# Tuning a minibinder against a GspH domain protein

The target is a general secretion pathway GspH domain-containing protein from Oceanospirillaceae.

Target sequence: MSLVVMGILFTGGYTALRNYTPNEDVRLMAHQLQSSLLMTRSEAVKRNEDVFMIPSTEGYTGGWAISSNENRSFEDCIDSSPEDDCLYVFQNDRPVKLSGLSGDVKYNRQGRIPLTTSDIEIVICDKDESSYVTKRTIQVSSNGFPKIISEGNCEP

Starting binder: RIIIIITIIYNTIRRSILNRMDEVEERIEEREIREREIERLALISIEIDYIYDRTIRILIRLLR

Predicted structure:
Amino acid sequence: MSLVVMGILFTGGYTALRNYTPNEDVRLMAHQLQSSLLMTRSEAVKRNEDVFMIPSTEGYTGGWAISSNENRSFEDCIDSSPEDDCLYVFQNDRPVKLSGLSGDVKYNRQGRIPLTTSDIEIVICDKDESSYVTKRTIQVSSNGFPKIISEGNCEP
Amino acid sequence: RIIIIITIIYNTIRRSILNRMDEVEERIEEREIREREIERLALISIEIDYIYDRTIRILIRLLR
Repeated sequence: MSLVVMGILFTGGYTALRNYTPNEDVRLMAHQLQSSLLMTRSEAVKRNEDVFMIPSTEGYTGGWAISSNENRSFEDCIDSSPEDDCLYVFQNDRPVKLSGLSGDVKYNRQGRIPLTTSDIEIVICDKDESSYVTKRTIQVSSNGFPKIISEGNCEP
Repeated sequence: RIIIIITIIYNTIRRSILNRMDEVEERIEEREIREREIERLALISIEIDYIYDRTIRILIRLLR
């Protein structure tokens, strides 16, 4: 009797894991970006100074660095022994695509993104933009909190 | 062998944290409480990533 129950549970787990790899990649990336933005915000508040999220040369699709020095590049934070102002580095090796944002994200010491842009919206999809993959959008409002919106599919 | 075990533990912890973050988004309706809990879980996730990366680098150096 218990072997049948175990078999049902394994089948459900394996199928979900194997069939949703692109969905899982997008989900993981959305959480990674949200966590990184929250770290940038937290460090800016803790340090009472501006802290920056800086994209790779391939844009945010390739990853980003978090630094208190706006002149640091992504490559500076990867290449050497830790620079004191390179707080975190993420290198993306998943087949996902981030669009909607270019340039640095600055959090000020109040934990907000100052200003000329009231809202930032980043769309995360799989590389092939498959219609069965759930689109994840990160919106950062003027109060600085990055919210994940999981609506729609990644079709072109 | 030991690296594989550490990687499995890391992935399990990471997945658990992500599932908790999704659960907070779905269940907690009050915005202030929800945002605080998500921020806490996100910072924990970043700390776990640091620990994993450092542990793996140390183990690779020791194996040489």

Every structure and effect on binding described here is a computed prediction, not a measurement.

## Step 1: R14->N and I46->K

The binder swaps R14->N and I46->K score below the starting design, which remains the reference. Binder R14 lies near the like-charged target R94, while I46, on the binder's second helix, rests against target S35, M39 and Y88. The variant cannot be placed reliably, possibly because lysine brings a charge into a largely nonpolar patch.

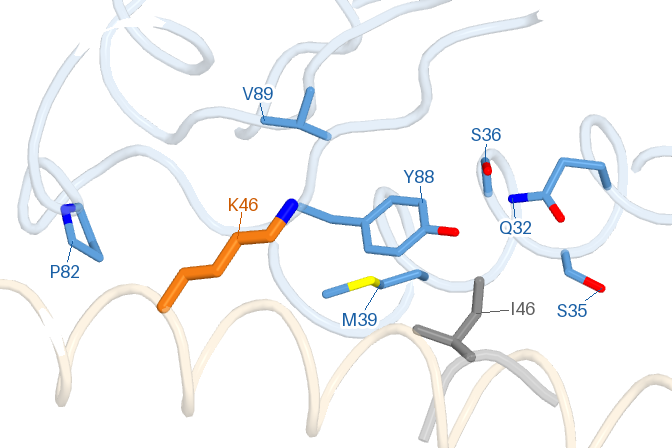
I46->K overlaid on the reference pose near target S35, M39 and Y88, with the old side chain gray, the new one orange and target residues blue. Only one of the repeated predictions is pictured each time, with dashes for its possible hydrogen bonds; the text counts only contacts that most of the models share.

## Step 2: I46->Y and D49->N

Together, I46->Y and D49->N are predicted to be harmful. Both original residues touch target Y88, binder D49 through a hydrogen bond, and the variant's contacts are uncertain. Asparagine can still form hydrogen bonds, so the bulky tyrosine is the likelier problem.

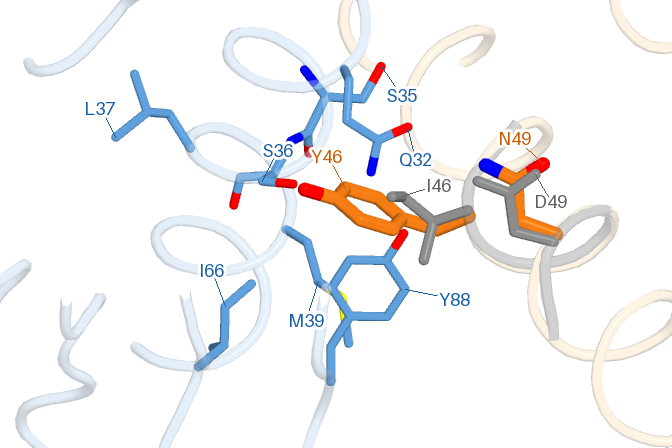
I46->Y and D49->N on the reference pose, near target M39 and Y88.

## Step 3: E35->W

With E35->W, predicted affinity decreases. Binder E35 lies against target F145, but the tryptophan variant has no dependable binding mode. An aromatic neighbor evidently does not guarantee that a large ring will fit.

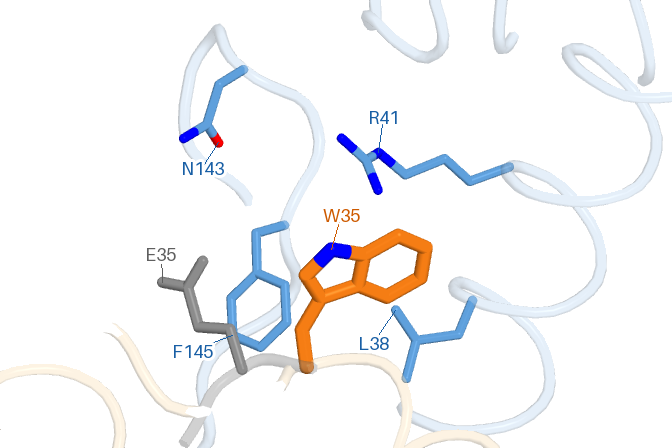
E35->W beside target N143 and F145.

## Step 4: E35->L and A42->V

The calculation disfavors E35->L with A42->V. In the reference, binder E35 meets target F145 and binder A42 tucks against target S35 and L38; the variant's placement is unresolved. Valine may crowd a space suited to a methyl group, though losing the glutamate could also matter.

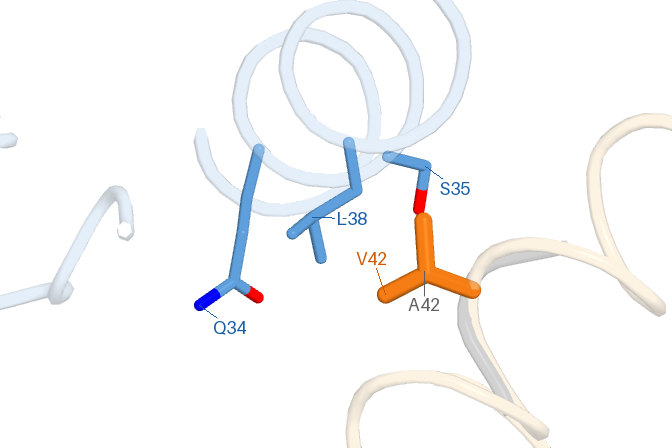
A42->V on the reference pose, near target Q34, S35 and L38.

## Step 5: N19->D and I46->T

The pair N19->D and I46->T scores below the reference. Binder N19 originally hydrogen-bonds to target R27, and no trustworthy model shows what aspartate does there. At binder position 46, threonine keeps isoleucine's branching but is smaller and more polar, so it may cover target M39 and Y88 less well.

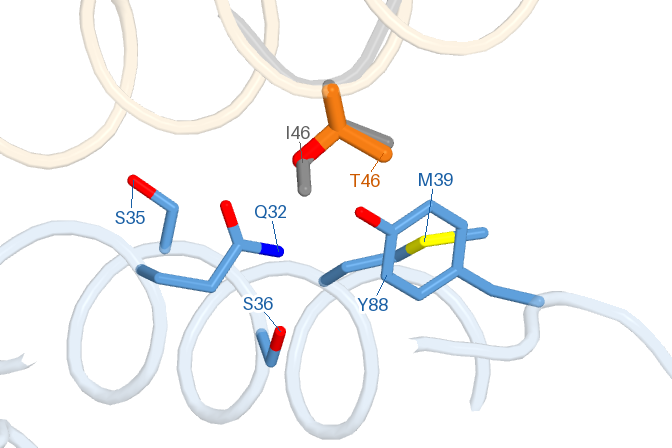
I46->T on the reference pose, near target S35, M39 and Y88.

## Step 6: L18->I

The swap L18->I is predicted to be helpful and enters the reference. On the binder's first helix, both leucine and isoleucine lean on target L28 and H31. These unchanged partners do not explain the gain, although moving the branch closer to the backbone may improve the fit.

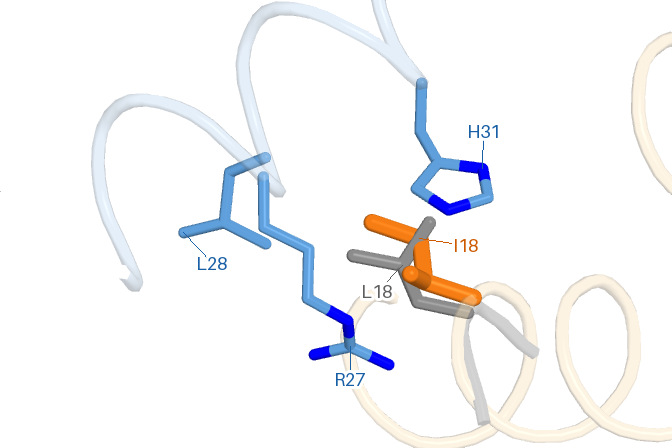
L18->I beside target R27, L28 and H31.

## Step 7: E35->G

Predicted affinity decreases sharply with E35->G. In the current reference, binder E35 hydrogen-bonds to target N143 as well as touching F145, whereas the variant finds no convincing position. Glycine removes the side chain behind those contacts and may also loosen the helix.

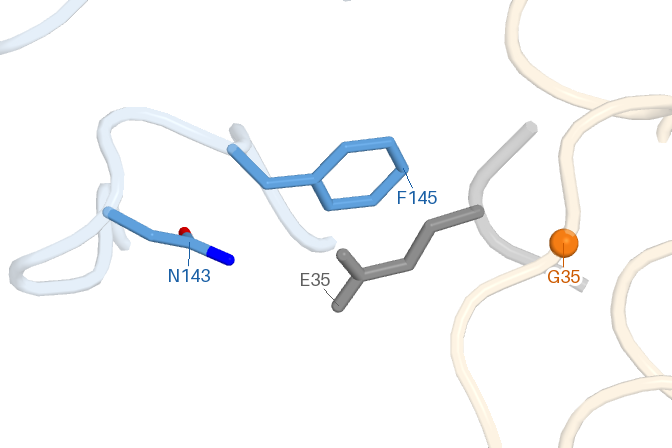
E35->G on the reference pose, near target N143 and F145.

## Step 8: D22->W and I46->F

Combining D22->W and I46->F is strongly disfavored by the calculation. Binder D22 forms a salt bridge with target R27 and a hydrogen bond with H31. The new complex is too uncertain to read, but tryptophan cannot keep that charge pair, and phenylalanine may be too large beside target M39 and Y88.

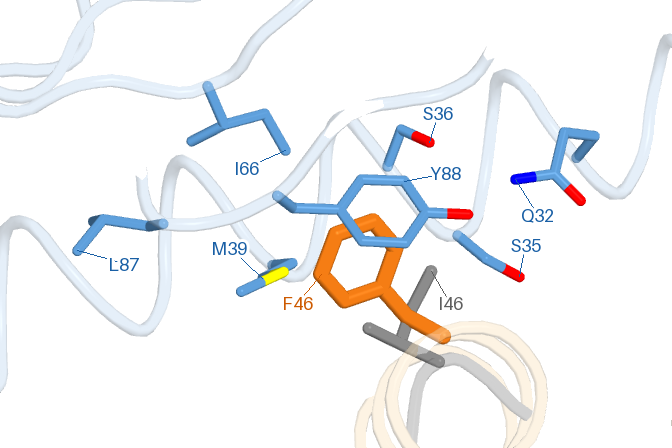
I46->F on the reference pose, near target S35, M39 and Y88.

## Step 9: M21->L and E39->W

The variant with M21->L and E39->W scores far below the reference. Binder M21 only grazes target H31, Q34 and S35, while binder E39 lies along target L38 and forms a salt bridge with R41. No reliable arrangement emerges after the swaps. Tryptophan's bulk is a plausible cause, but the leucine cannot be cleared.

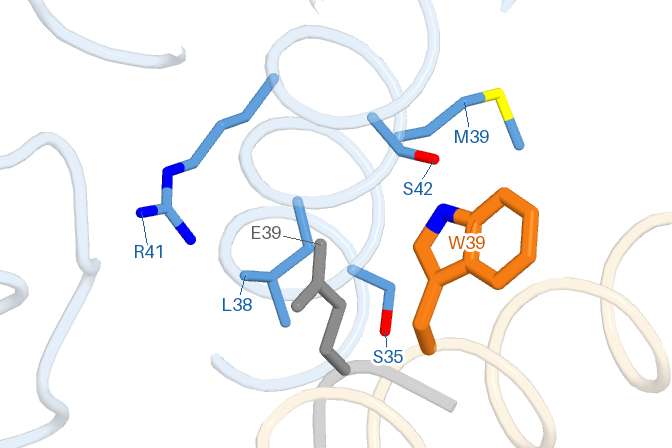
E39->W beside target L38, R41 and S42.

## Step 10: R31->Q and I46->L

Making R31->Q and I46->L is predicted to be very harmful. Binder R31 merely brushes target N143, whereas binder I46 sits against target S35, M39 and Y88; where the variant would sit is unclear. If leucine is responsible, shape matters here beyond hydrophobicity, since it is an isomer of isoleucine.

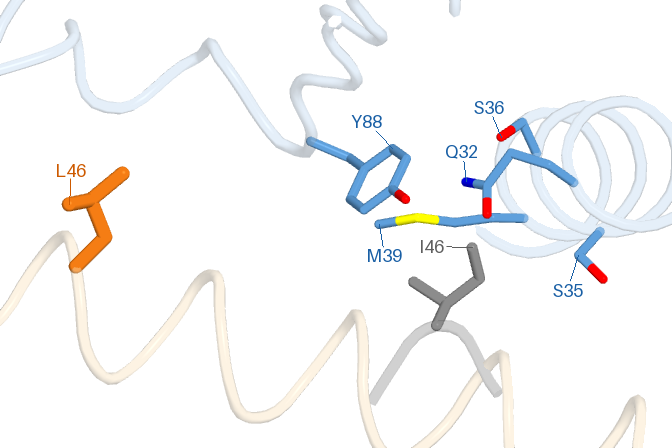
I46->L on the reference pose, near target S35, M39 and Y88.

## Step 11: I8->T and Y50->R

With I8->T and Y50->R, predicted affinity increases, and both swaps are kept. Binder position 8 has no lasting target contact either way. Binder Y50 only skims target L87 in the reference, while R50 settles against target Y88. Arginine's long chain and flat, charged tip suit aromatic rings, which may explain the gain, though the swaps are not separated.

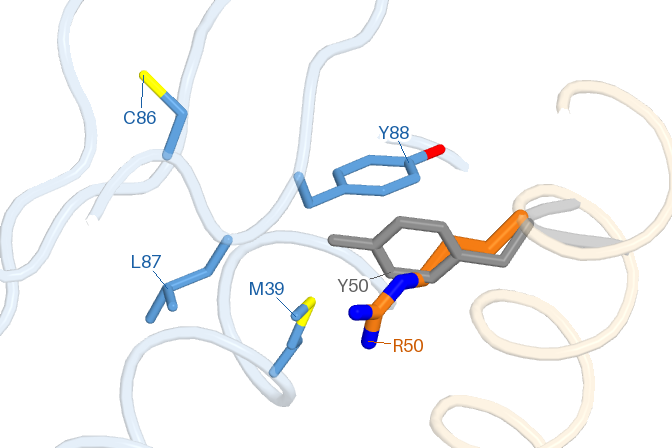
Y50->R beside target M39, L87 and Y88.

## Step 12: R15->A and I18->Q

The swaps R15->A and I18->Q score below the reference. Binder R15 touches target E24 and forms a salt bridge with it, and alanine keeps neither interaction. Binder Q18 still meets target H31, as I18 does, but binder R50 loses its contact with target Y88. The missing charge pair or the added polarity at position 18 could contribute.

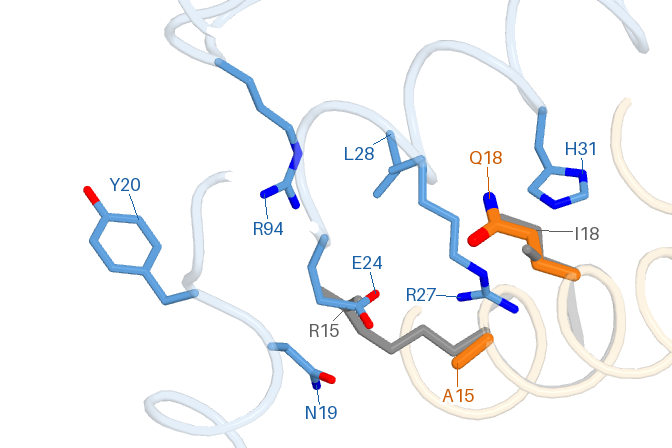
R15->A and I18->Q beside target E24, L28 and H31.

## Step 13: R1->G and D49->N

The calculation strongly favors R1->G with D49->N, and this becomes the reference. Binder position 1 has no persistent target contact before or after. Binder N49, like D49, rests on target Y88 and hydrogen-bonds to it, so the contacts leave the large gain unexplained. A neutral amide may be easier to shield from water than a carboxylate. The result also points toward tyrosine as the trouble in step 2, although the background differs.

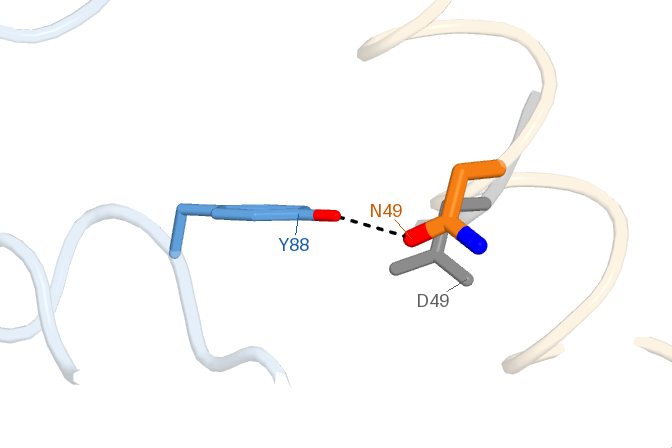
D49->N beside target Y88.

## Step 14: R20->F

On its own, R20->F is predicted to be very harmful. Binder R20 makes no consistent contact with the target, yet the variant lacks a credible bound arrangement. The contacts offer no explanation; perhaps the swap disturbs the binder's own fold.

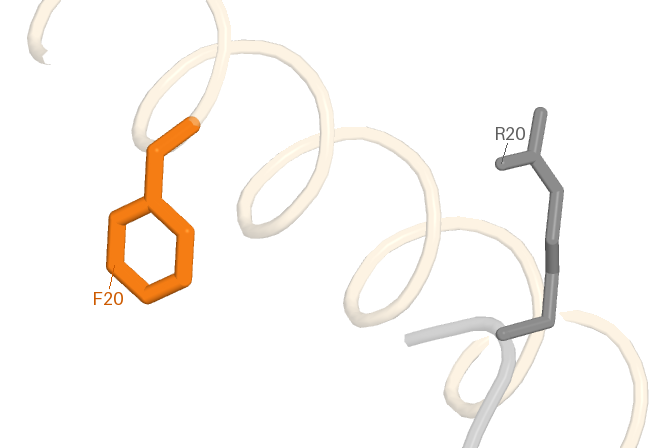
R20->F on the reference pose, with no target residue near enough to draw.

## Step 15: I4->T and S45->H

The pair I4->T and S45->H scores above the reference and is carried forward. Binder position 4 has no regular target partner in either form. Where binder S45 scarcely reaches target S35, H45 lies against Q32 and S35 and hydrogen-bonds to the latter. Binder R14 and N49 also gain hydrogen bonds to target Q32, suggesting that the larger polar side chain helps organize this region.

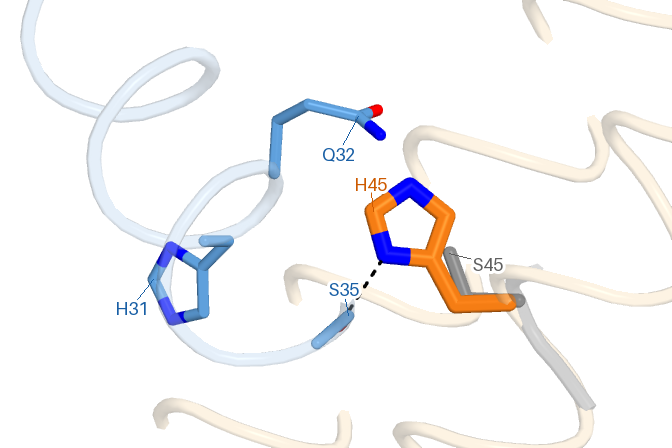
S45->H beside target H31, Q32 and S35.

## Step 16: I18->V and E39->K

Together, I18->V and E39->K are predicted to be harmless, scoring about level with the reference, which stays unchanged. Binder V18 retains the contacts with target L28 and H31. Binder K39 loses the salt bridge to target R41 and only brushes L38 and S42. Meanwhile, binder H45 shifts from target Q32 to H31, and binder M21 loses its packing against H31. The salt bridge appears dispensable, unless the other changes compensate.

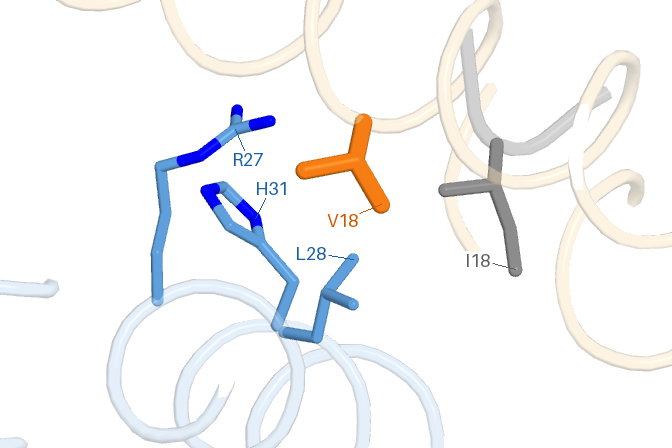
I18->V beside target R27, L28 and H31.

## Step 17: R31->S and H45->S

Predicted affinity decreases with R31->S and H45->S. Binder position 31 gives up only a faint contact with target N143. Serine at binder position 45 again hardly reaches target S35, and the hydrogen bond from binder R14 to target Q32 disappears. This mirrors step 15 and supports a role for histidine, though neither step isolates it.

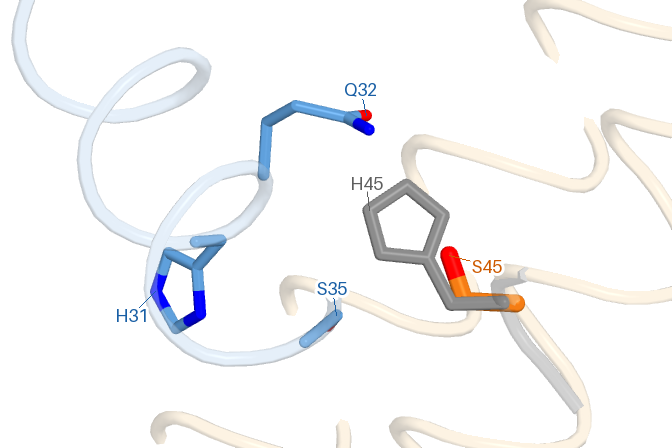
H45->S beside target H31, Q32 and S35.

## Step 18: E39->Q and A42->L

The combination of E39->Q and A42->L scores far below the reference. Both original residues touch target L38, and the variant's interface cannot be modelled with confidence. Since step 16 tolerates losing the salt bridge to target R41, leucine crowding target S35 and L38 is the more likely cause.

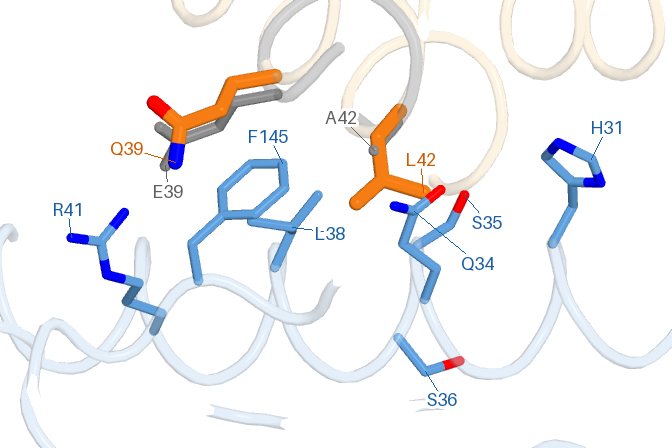
E39->Q and A42->L on the reference pose, near target S35, L38 and R41.

## Step 19: N19->L and E35->R

The swaps N19->L and E35->R are strongly disfavored by the calculation. Binder L19 only grazes target R27, losing asparagine's hydrogen bond, while binder R35 still rests on target F145. The contacts of binder R14 with target Q32 and binder M21 with target H31 also vanish. Either the lost hydrogen bonds or the charge reversal could be responsible.

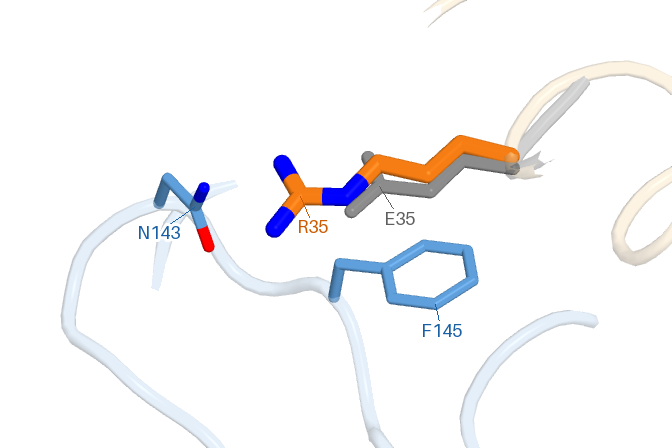
E35->R beside target N143 and F145.

## What the target wants from a binder

The best design comes from step 15 and scores far above the start, with a confidently predicted interface. It carries R1->G, I4->T, I8->T, L18->I, S45->H, D49->N and Y50->R.

Final binder: GIITIITTIYNTIRRSIINRMDEVEERIEEREIREREIERLALIHIEINRIYDRTIRILIRLLR

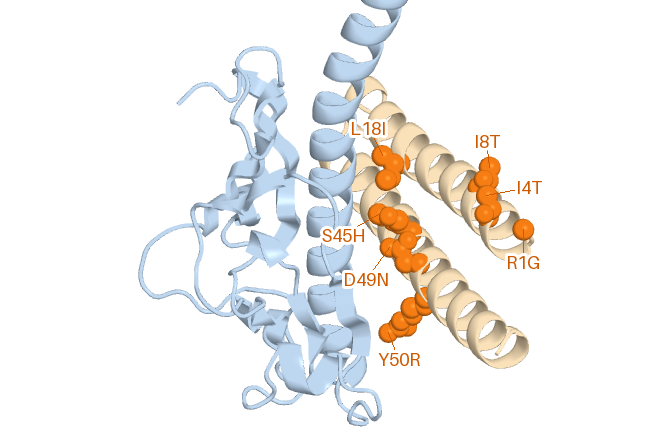
The final complex, with the target pale blue, the binder pale orange and side chains that differ from the start as orange spheres.

The predictions favor compact nonpolar side chains at the center of the binder's second helix: A42 against target S35 and L38, and I46 against target S35, M39 and Y88. Every variant altering either position scores lower, although each includes another swap. Binder I38 and L43, never varied, extend this surface to target F145, M39 and S42.

Around that center, the favored side chains are polar ones that also pack. These are binder E35 at target F145, binder H45 at target Q32 and S35, and binder N49 and R50 at target Y88. The salt bridge from binder E39 to target R41 seems less important.

On the first helix, the calculation prefers isoleucine to leucine at binder position 18, against target L28 and H31, and appears to tolerate valine. The best design surrounds it with complementary polar partners: binder R14 for target Q32, binder R15 for target E24, and binder N19 and D22 for target R27.

The clearest binder swaps to avoid are E35->W, E35->G and R20->F, each predicted to be harmful alone. Paired swaps also argue against enlarging A42, replacing I46, putting tryptophan at position 39, or stripping the polar groups from R15, N19 and D22.